Mutating a nanobody against a SpoVT-AbrB domain-containing protein

The target is a SpoVT-AbrB domain-containing protein from Thermoproteaceae.

Target sequence: MRRRGAVGFLVTELPYRVKVYSNFQVLIPASLVRALDIVNLRYVNITFRFNGVTETIEGARLLRTRHTDSRQFTIPKELREKYGIRPGDYIEIISIKPL

Starting nanobody, numbered sequentially rather than by an antibody scheme: QVQLVESGGGLVQAGGSLRLSCAASGRISGIENMGWYRQAPGKQRELVAAITDVGSTGYGDFVKGRFTISRGNAKNTVYLQMNSLSVEDTAVYYCAAIAVVLDEDDPSLIVAKHYWGQGTQVTVSS

Backbone model:
């Protein structure tokens, strides 16, 4: 039975549904980063679902701002063009794993 | 700054209904998620309902279809229709919002800003 990804604040588990922003950024909330124990990782493999299709970003670079434990990554051009992912769309993050 | 103002709380008999409202004001551009959390005495704050700017919703497991979250026309107001209330729903209900904006230091990055209301008491009597 497929479980819909969480929405809202203080998210601590995957799957997680998240908006794609204007430069194709995806924000991983600080609460989730801490719950997954990934605060020290700079590169990860990210598996996500979009419109029923599951895809993996291998070696996604996790970026940070100085004020929070949140992380963000950019959807690669190849994948966003292949699947028609646009700013304002939502994706569902299924897993975030160390390389 | 974003301010969140809740209304609609109060005392209701078990089996009854309440409708909570929350309005955001101030710098409301970029608000994309709004929702409701609750906290009962001795318990941790927990998700009741959240709604995105495209209408996708999420509910806490305890809701079991009894509550419905919706957004107003301007998308800066959120409502929570609570039906079939029981004593276990007694709590302070907090409106919450997330705005995502560009980072001031590096505008290629984004940052989430979180806002909370002061809360409104819901009390369900048996």
């Amino acid at each position: 039975m497929r479980r819909r990804g969480a929405v809202g604040f203080l998210v601590t588990e995957l799957p997680y549904r998240v908006k794609v922003y204007s430069n194709f950024q995806v924000l991983i909330p600080a609460s989730l980063v801490r719950a997954l124990d990934i605060v020290n990782l700079r590169y990860v493999n990210i598996t996500f679902r979009f419109n029923g299709v599951t895809e993996t970003i291998e070696g996604a670079r996790l970026l940070r701002t100085r004020h929070t434990d949140s992380r963000q990554f950019t959807i690669p051009k190849e994948l966003r063009e292949k699947y028609g992912i646009r700013p304002g769309d939502y994706i569902e993050i299924i897993s975030i794993k160390p390389l | 700054q974003v301010q969140l103002v809740e209304s609609g709380g109060g005392l209701v008999q078990a089996g009854g209904s309440l409708r909570l409202s929350c309005a955001a004001s101030g710098r409301i551009s970029g608000i994309e998620n709004m929702g409701w959390y609750r906290q009962a005495p001795g318990k941790q704050r927990e998700l009741v309902a959240a709604i995105t700017d495209v209408g996708s919703t999420g509910y806490g497991d305890f809701v079991k279809g009894r509550f419905t979250i919706s957004r107003g026309n301007a998308k800066n107001t959120v409502y929570l229709q609570m039906n079939s209330l029981s004593v276990e729903d007694t709590a302070v209900y907090y409106c919450a919002a997330i705005a995502v904006v560009l980072d001031e230091d590096d505008p290629s990055l984004i940052v989430a800003k979180h806002y909370w209301g002061q809360g409104t008491q819901v009390t369900v009597s048996s």

All structures and binding outcomes here are computed, and none comes from a measurement.

Q: True or false: with the binder mutations N33→Y and G58→A, is the nanobody predicted to bind less well than the starting design?

A: True, predicted binding is weaker, and the start remains the running best. Binder N33 in CDR1 only grazes target F9 and Y90, and binder G58 in CDR2 grazes target V7. The variant cannot be placed reliably on the target. Both mutations add bulk and may cause crowding, but neither can be singled out.

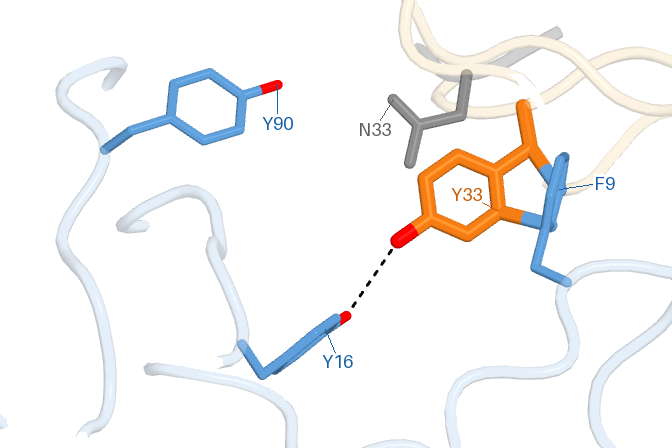
N33→Y with target F9, Y16 and Y90, showing the old side chain in gray, the new one in orange and target residues in blue. These views use one predicted model apiece and draw its polar contacts as dashes; only those that persist from model to model count as bonds in the text.

Q: Rank A112→E against the running best: which is expected to bind more strongly?

A: Neither; they look equivalent, and the mutation is not kept. In CDR3, alanine just brushes target L27, while the longer glutamate rests against it. The binder shifts and its L47 meets target L10, but its Y37 loses a hydrogen bond to the target F9 backbone and its T52 leaves target Y90. The gains and losses may cancel.

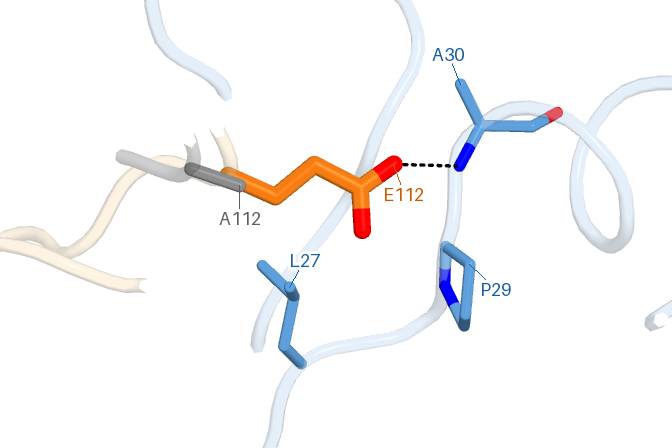
A112→E with target L27, P29 and A30.

Q: Which bin does the prediction put T57→V in: stronger binder, weaker binder or no change?

A: No real change, so threonine stays. This CDR2 residue lightly touches target V7 and R17, and valine retains only the faint contact with V7. Trading a hydroxyl for a methyl seems to matter little at the edge of the interface.

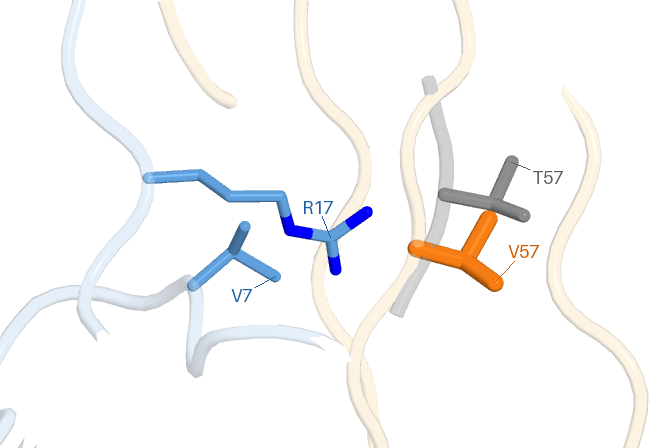
T57→V with target V7 and R17.

Q: Do S29→L and E32→N together sacrifice predicted binding strength?

A: No, predicted strength improves, and both CDR1 mutations enter the running best. Binder S29 has no lasting target contact, whereas leucine lies against target Y21, whose ring suits a nonpolar partner. Binder E32 hydrogen-bonds to target Y21 and Y90, and asparagine keeps only the bond to Y21.

As the pose shifts, binder D53 settles against target Y90 and binder T52 leaves it. Binder A50 parts from target V7, and binder Y37 loses its bond to the target F9 backbone. The leucine contact is a plausible source of the gain, but the pair shares the credit.

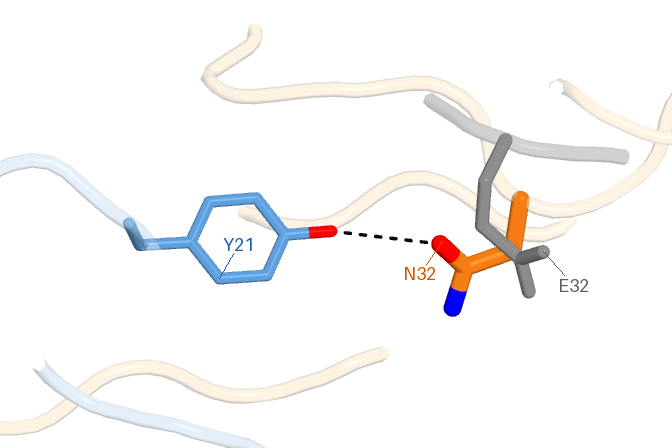
E32→N with target Y21, the old binder laid onto the new pose.

Q: Does the I98→W variant hold on to the target more tightly?

A: Seemingly not; its modelled grip loosens greatly, and isoleucine stays. Binder I98 in CDR3 sits against target V7, while tryptophan meets target A6 and P29 instead. The broad, rigid ring probably cannot fit where the smaller branched chain does, even though both are hydrophobic.

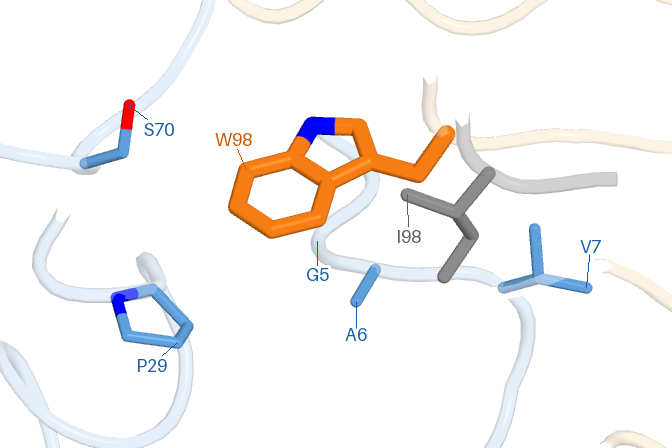
I98→W with target G5, A6, V7, P29 and S70.

Q: How does M34→A alter the interaction between binder and target?

A: The predicted interaction is greatly diminished, and the mutation is dropped. Binder M34 in CDR1 makes no consistent target contact, and the variant has no dependable pose, so contacts do not explain the loss. This position usually points into a nanobody's core, where alanine could leave a cavity and unsettle the loop.

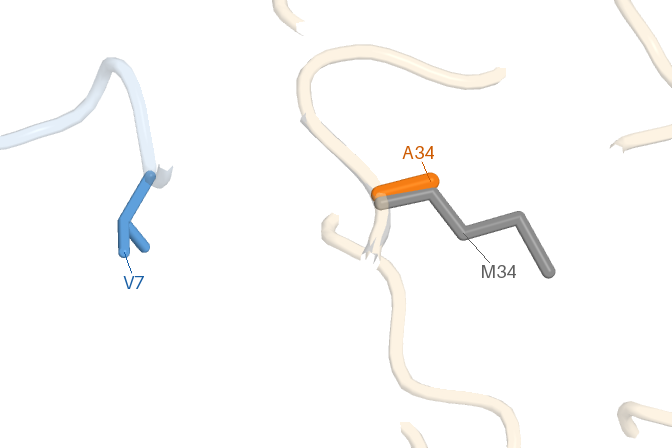
M34→A with target V7.

Q: True or false: with V54→R, does the binder fall short of the running best?

A: True, it is predicted to bind far less well, so valine stays. Binder V54 in CDR2 leans on target Y90, and with arginine no clear binding arrangement emerges. A long, positive side chain may be hard to accommodate here, particularly with target R17 nearby.

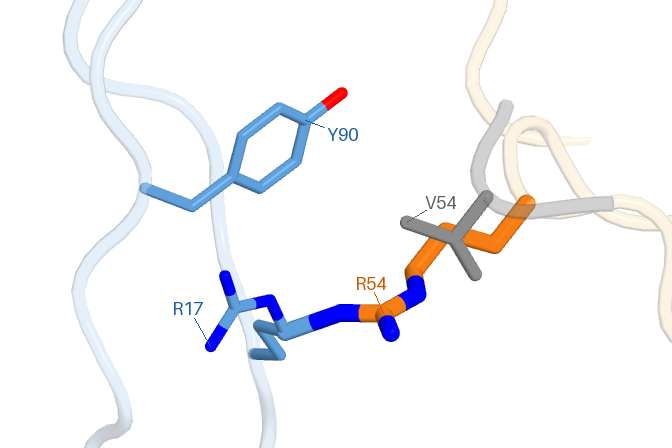
V54→R with target R17 and Y90.

Q: Rank N33→E against the running best: which binds more strongly in the prediction?

A: The variant appears stronger and becomes the running best. Asparagine only skims target V7 and F9. Glutamate lies along target G8 and L10 and hydrogen-bonds to the backbone of F9 and L10. Its extra reach and its carboxylate, a good acceptor for backbone NH groups, probably suit this target loop.

The pose moves too. Binder A50 meets target L10, and binder N32 switches its hydrogen bond from target Y21 to Y16 while touching L27. Binder D103 and L109 lose target T65 and L63, respectively.

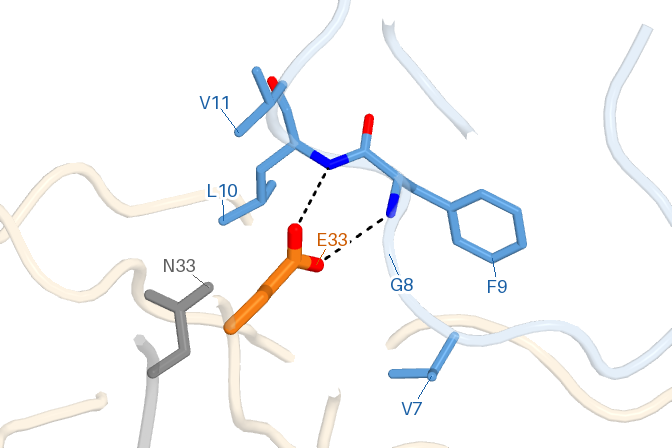
N33→E with target V7, G8, F9, L10 and V11.

Q: Where does V54→L with V100→T belong: stronger binder, weaker binder or no change?

A: Weaker binder, by a wide predicted margin, and neither is kept. Leucine at 54 touches target R17 and Y90 as valine does. Threonine at 100 in CDR3 preserves the contact with target Y21 and adds a hydrogen bond to it. These local contacts do not explain the drop, although elsewhere binder E33 loses its bond to the target L10 backbone and binder N32 loses target Y16 and L27.

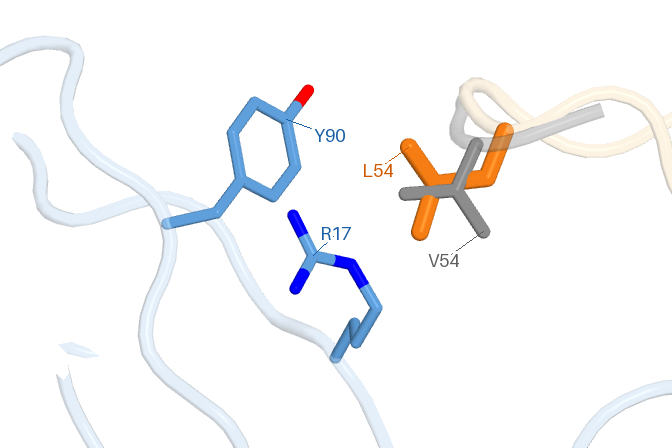
V54→L with target R17 and Y90.

Q: Do E33→F and A97→M sacrifice binding strength?

A: Yes, predicted strength is sacrificed, and both are discarded. Phenylalanine covers target V7, G8 and F9, but its ring cannot reproduce glutamate's hydrogen bonds to the target backbone. Binder position 97 in CDR3 hardly reaches target V7 as either residue. The pose shifts, with binder T52 replacing binder Y37 against target F9. The missing bonds are a likely cause, though methionine may contribute.

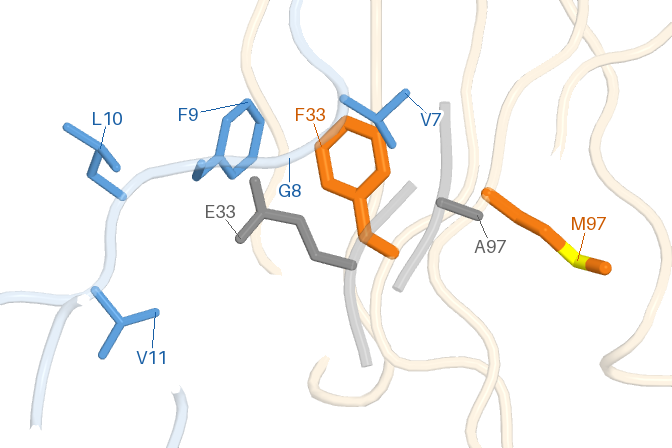
E33→F and A97→M with target V7, G8, F9, L10 and V11.

Q: Does the variant with E33→N and V54→G hold the target more tightly?

A: Seemingly not; its computed grip is much looser, and the running best stands. Asparagine bonds to the target G8 backbone in place of glutamate's bonds to F9 and L10. Glycine, having no side chain, gives up target R17 and Y90. The binder shifts, and its A50 slides from target L10 to F9. Both mutations shorten the binder's reach, so either could be costly.

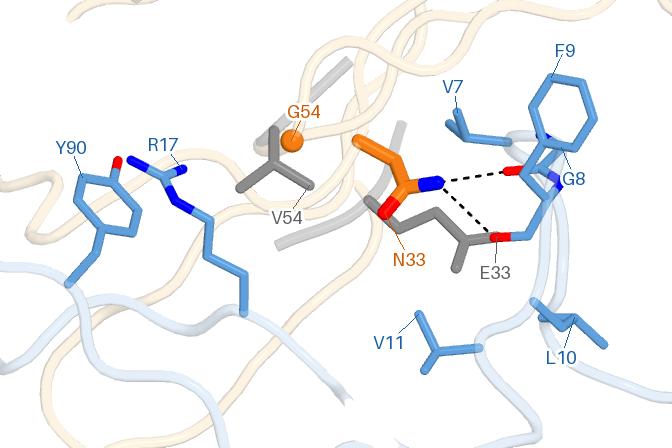
E33→N and V54→G with target V7 through V11, R17 and Y90.

Q: How do G30→M and A50→I alter the interaction with the target?

A: The modelled interaction is sharply diminished, and neither carries forward. Binder G30 in CDR1 grazes target Y21, and binder A50 in CDR2 sits against target L10. The variant's placement is too uncertain to read new contacts. One or both sites may lack room for a larger residue.

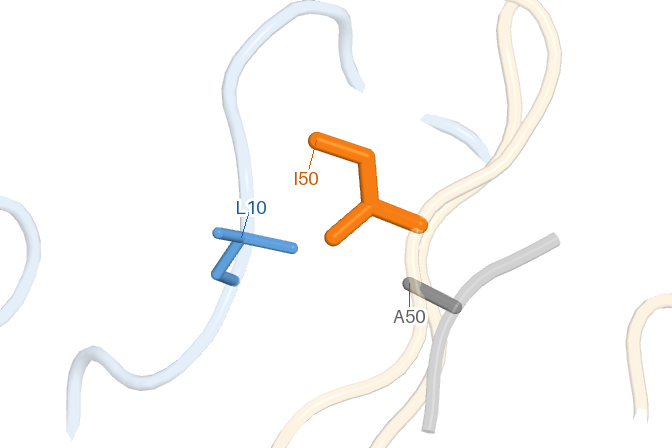
A50→I with target L10.

Q: True or false: with D53→S, does the binder hold the target less well than the running best?

A: True, predicted binding is far weaker, and aspartate stays. Binder D53 in CDR2 both rests on target Y90 and hydrogen-bonds to it, while serine makes no lasting contact. Serine is probably too short to replace a carboxylate as the tyrosine's partner. Elsewhere, binder N32 loses target Y16 and L27, and binder I110 picks up L27.

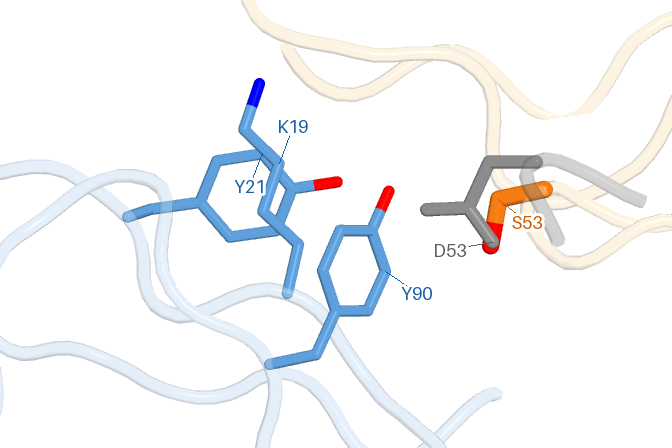
D53→S with target K19, Y21 and Y90.

Q: Rank I110→L against the running best: which binds more strongly?

A: The running best is predicted to bind more strongly and is retained. At this CDR3 position, both residues touch target Y21 and Q25 and form a backbone hydrogen bond to target Q72. With leucine, the backbone bond to target Q25 disappears, as does one from binder S108 to target N23. Isoleucine branches closer to the backbone and may better support the shape these bonds need.

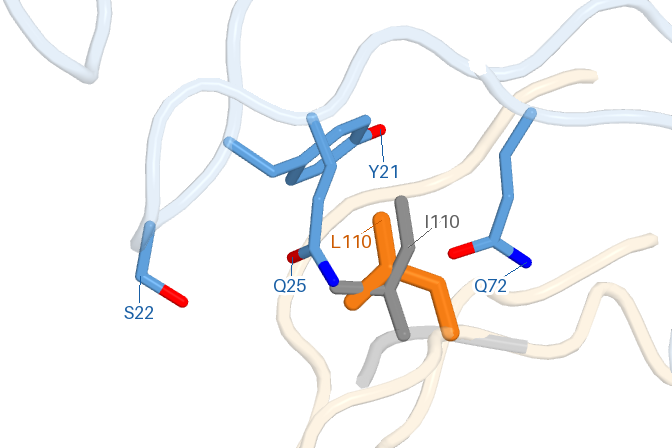
I110→L with target Y21, S22, Q25 and Q72.

Q: Which bin fits G30→V with S56→R: stronger binder, weaker binder or no change?

A: A much weaker binder is predicted, so both are dropped. Binder G30 only brushes target Y21, and binder S56 in CDR2 brushes target L10. The variant yields no trustworthy pose. As in the trial with G30→M, the loop may need glycine's small size or flexibility, but each trial includes another mutation that could be responsible.

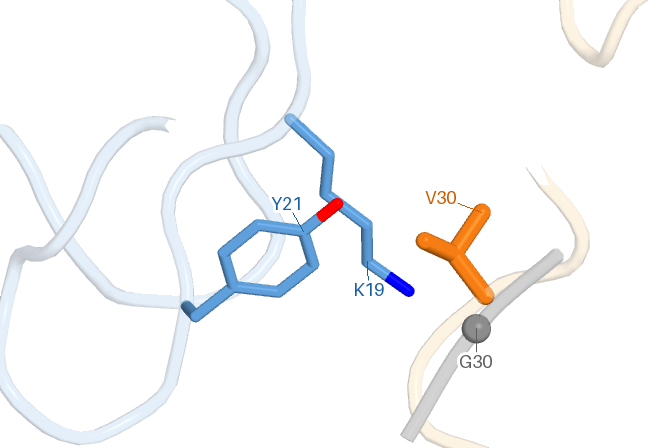
G30→V with target K19 and Y21.

Q: Does A112→E, made on the current running best, sacrifice binding strength?

A: No, predicted strength improves, and the mutation joins the running best. Alanine touches target L27. Glutamate keeps that contact, extends to target P29 and S70, and hydrogen-bonds to the backbone of target A30. That residue lies in a helix, and exposed NH groups at the start of a helix often welcome a carboxylate.

Binder D103 and L109 also gain target T65, and binder V54 gains target Y16, while binder N32 loses target Y16 and L27 and binder Y37 leaves target F9. The same mutation is neutral on the starting design, which suggests that the intervening CDR1 mutations position it to form the bond.

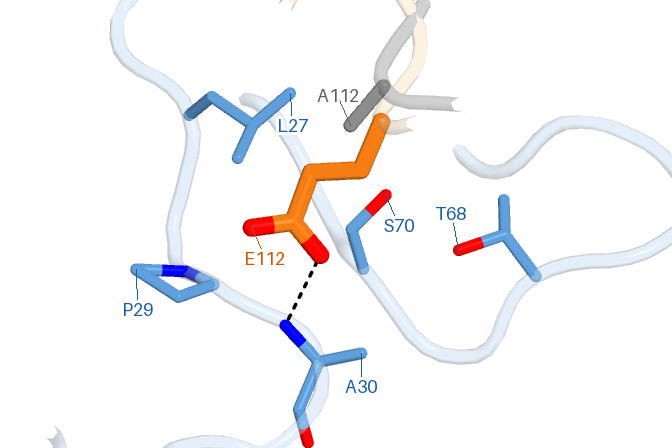
A112→E with target L27, P29, A30, T68 and S70.

Q: Does the variant with V54→E and G58→N hold on more tightly?

A: Seemingly not; its predicted grip loosens severely, and neither is kept. Glutamate forms a salt bridge with target R17 but abandons valine's contacts with target Y16 and Y90. Where glycine grazes target L10, asparagine bonds to the target G8 backbone and touches F9. The pose shifts, pulling binder E33 and A50 off target L10. The new polar contacts apparently fail to repay those losses, though the blame cannot be divided.

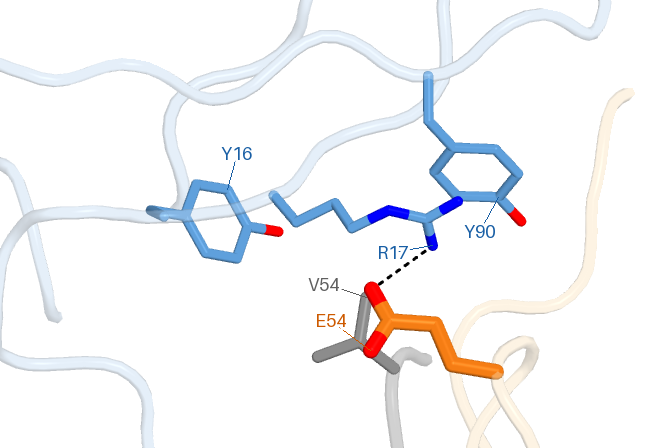
V54→E with target Y16, R17 and Y90.

Q: How do N32→I and D103→Y alter the interaction between binder and target?

A: The predicted interaction is enhanced, and both are kept. Binder N32 by now only skims target Y16, Y21, L27 and P29, a largely hydrophobic patch where isoleucine settles against P29. In CDR3, tyrosine retains aspartate's contact with target T65 and adds a hydrogen bond to the target R66 backbone. Either mutation could supply the gain.

Elsewhere, binder A96 meets target V7, and binder V111 takes over from binder L109 at target T65. Binder Y37 and V54 lose target A6 and Y16, respectively.

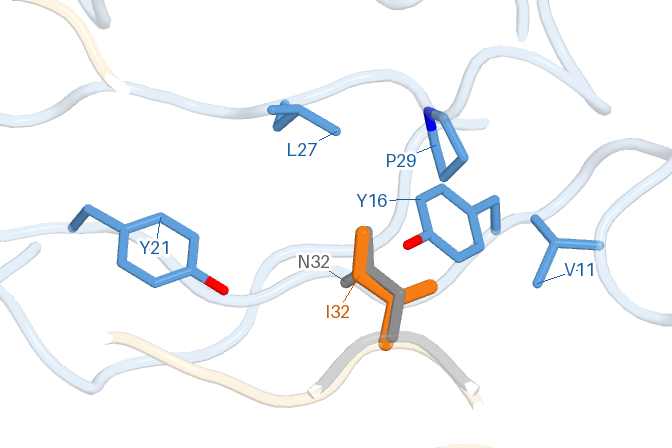
N32→I with target V11, Y16, Y21, L27 and P29.

The best design overall carries S29→L, E32→I, N33→E, D103→Y and A112→E relative to the start. It is predicted to bind far better, with a confidently modelled interface.

Final sequence: QVQLVESGGGLVQAGGSLRLSCAASGRILGIIEMGWYRQAPGKQRELVAAITDVGSTGYGDFVKGRFTISRGNAKNTVYLQMNSLSVEDTAVYYCAAIAVVLYEDDPSLIVEKHYWGQGTQVTVSS

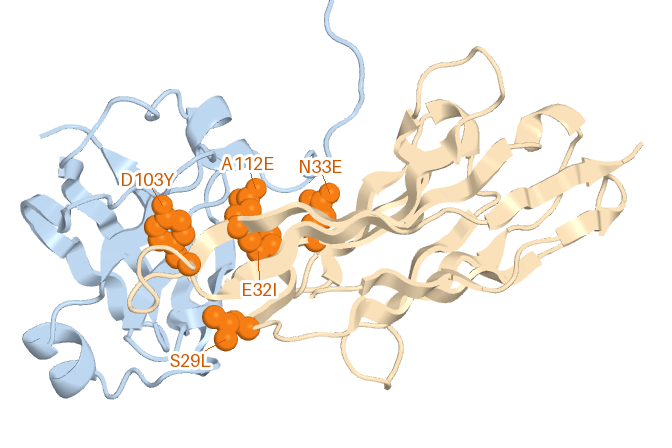
The whole final complex, with the target in pale blue, the binder in pale orange and side chains that differ from the start as orange spheres.

Q: What does this target want from a binder?

A: The predictions favor acidic side chains that reach hydrogen-bond donors: binder E33 at the target backbone around L10, binder E112 at the target A30 backbone, and binder D53 at target Y90. Each is supported by a single mutation, although the benefit of E112 depends on the rest of the design.

Around these, they favor aliphatic side chains of modest size: binder I98 on target V7 and G8, binder V54 on target R17 and Y90, and binder I110 on target Y21, Q25 and L27, with CDR3 backbone bonds to target Q25 and Q72. Binder L29 on target Y21, binder I32 on target P29 and the aromatic binder Y103 at target T65 and R66 also feature, but their evidence comes only from paired mutations.

On the binder, the predictions disfavor tryptophan at 98, arginine at 54, serine at 53, leucine at 110 and alanine in place of the probably buried M34. Paired trials also caution against aromatic residues at 33, other replacements for V54, and larger residues at 30, 50 and 58. A new hydrogen bond or salt bridge appears to be a poor trade when the binder loses its bond to the target L10 backbone.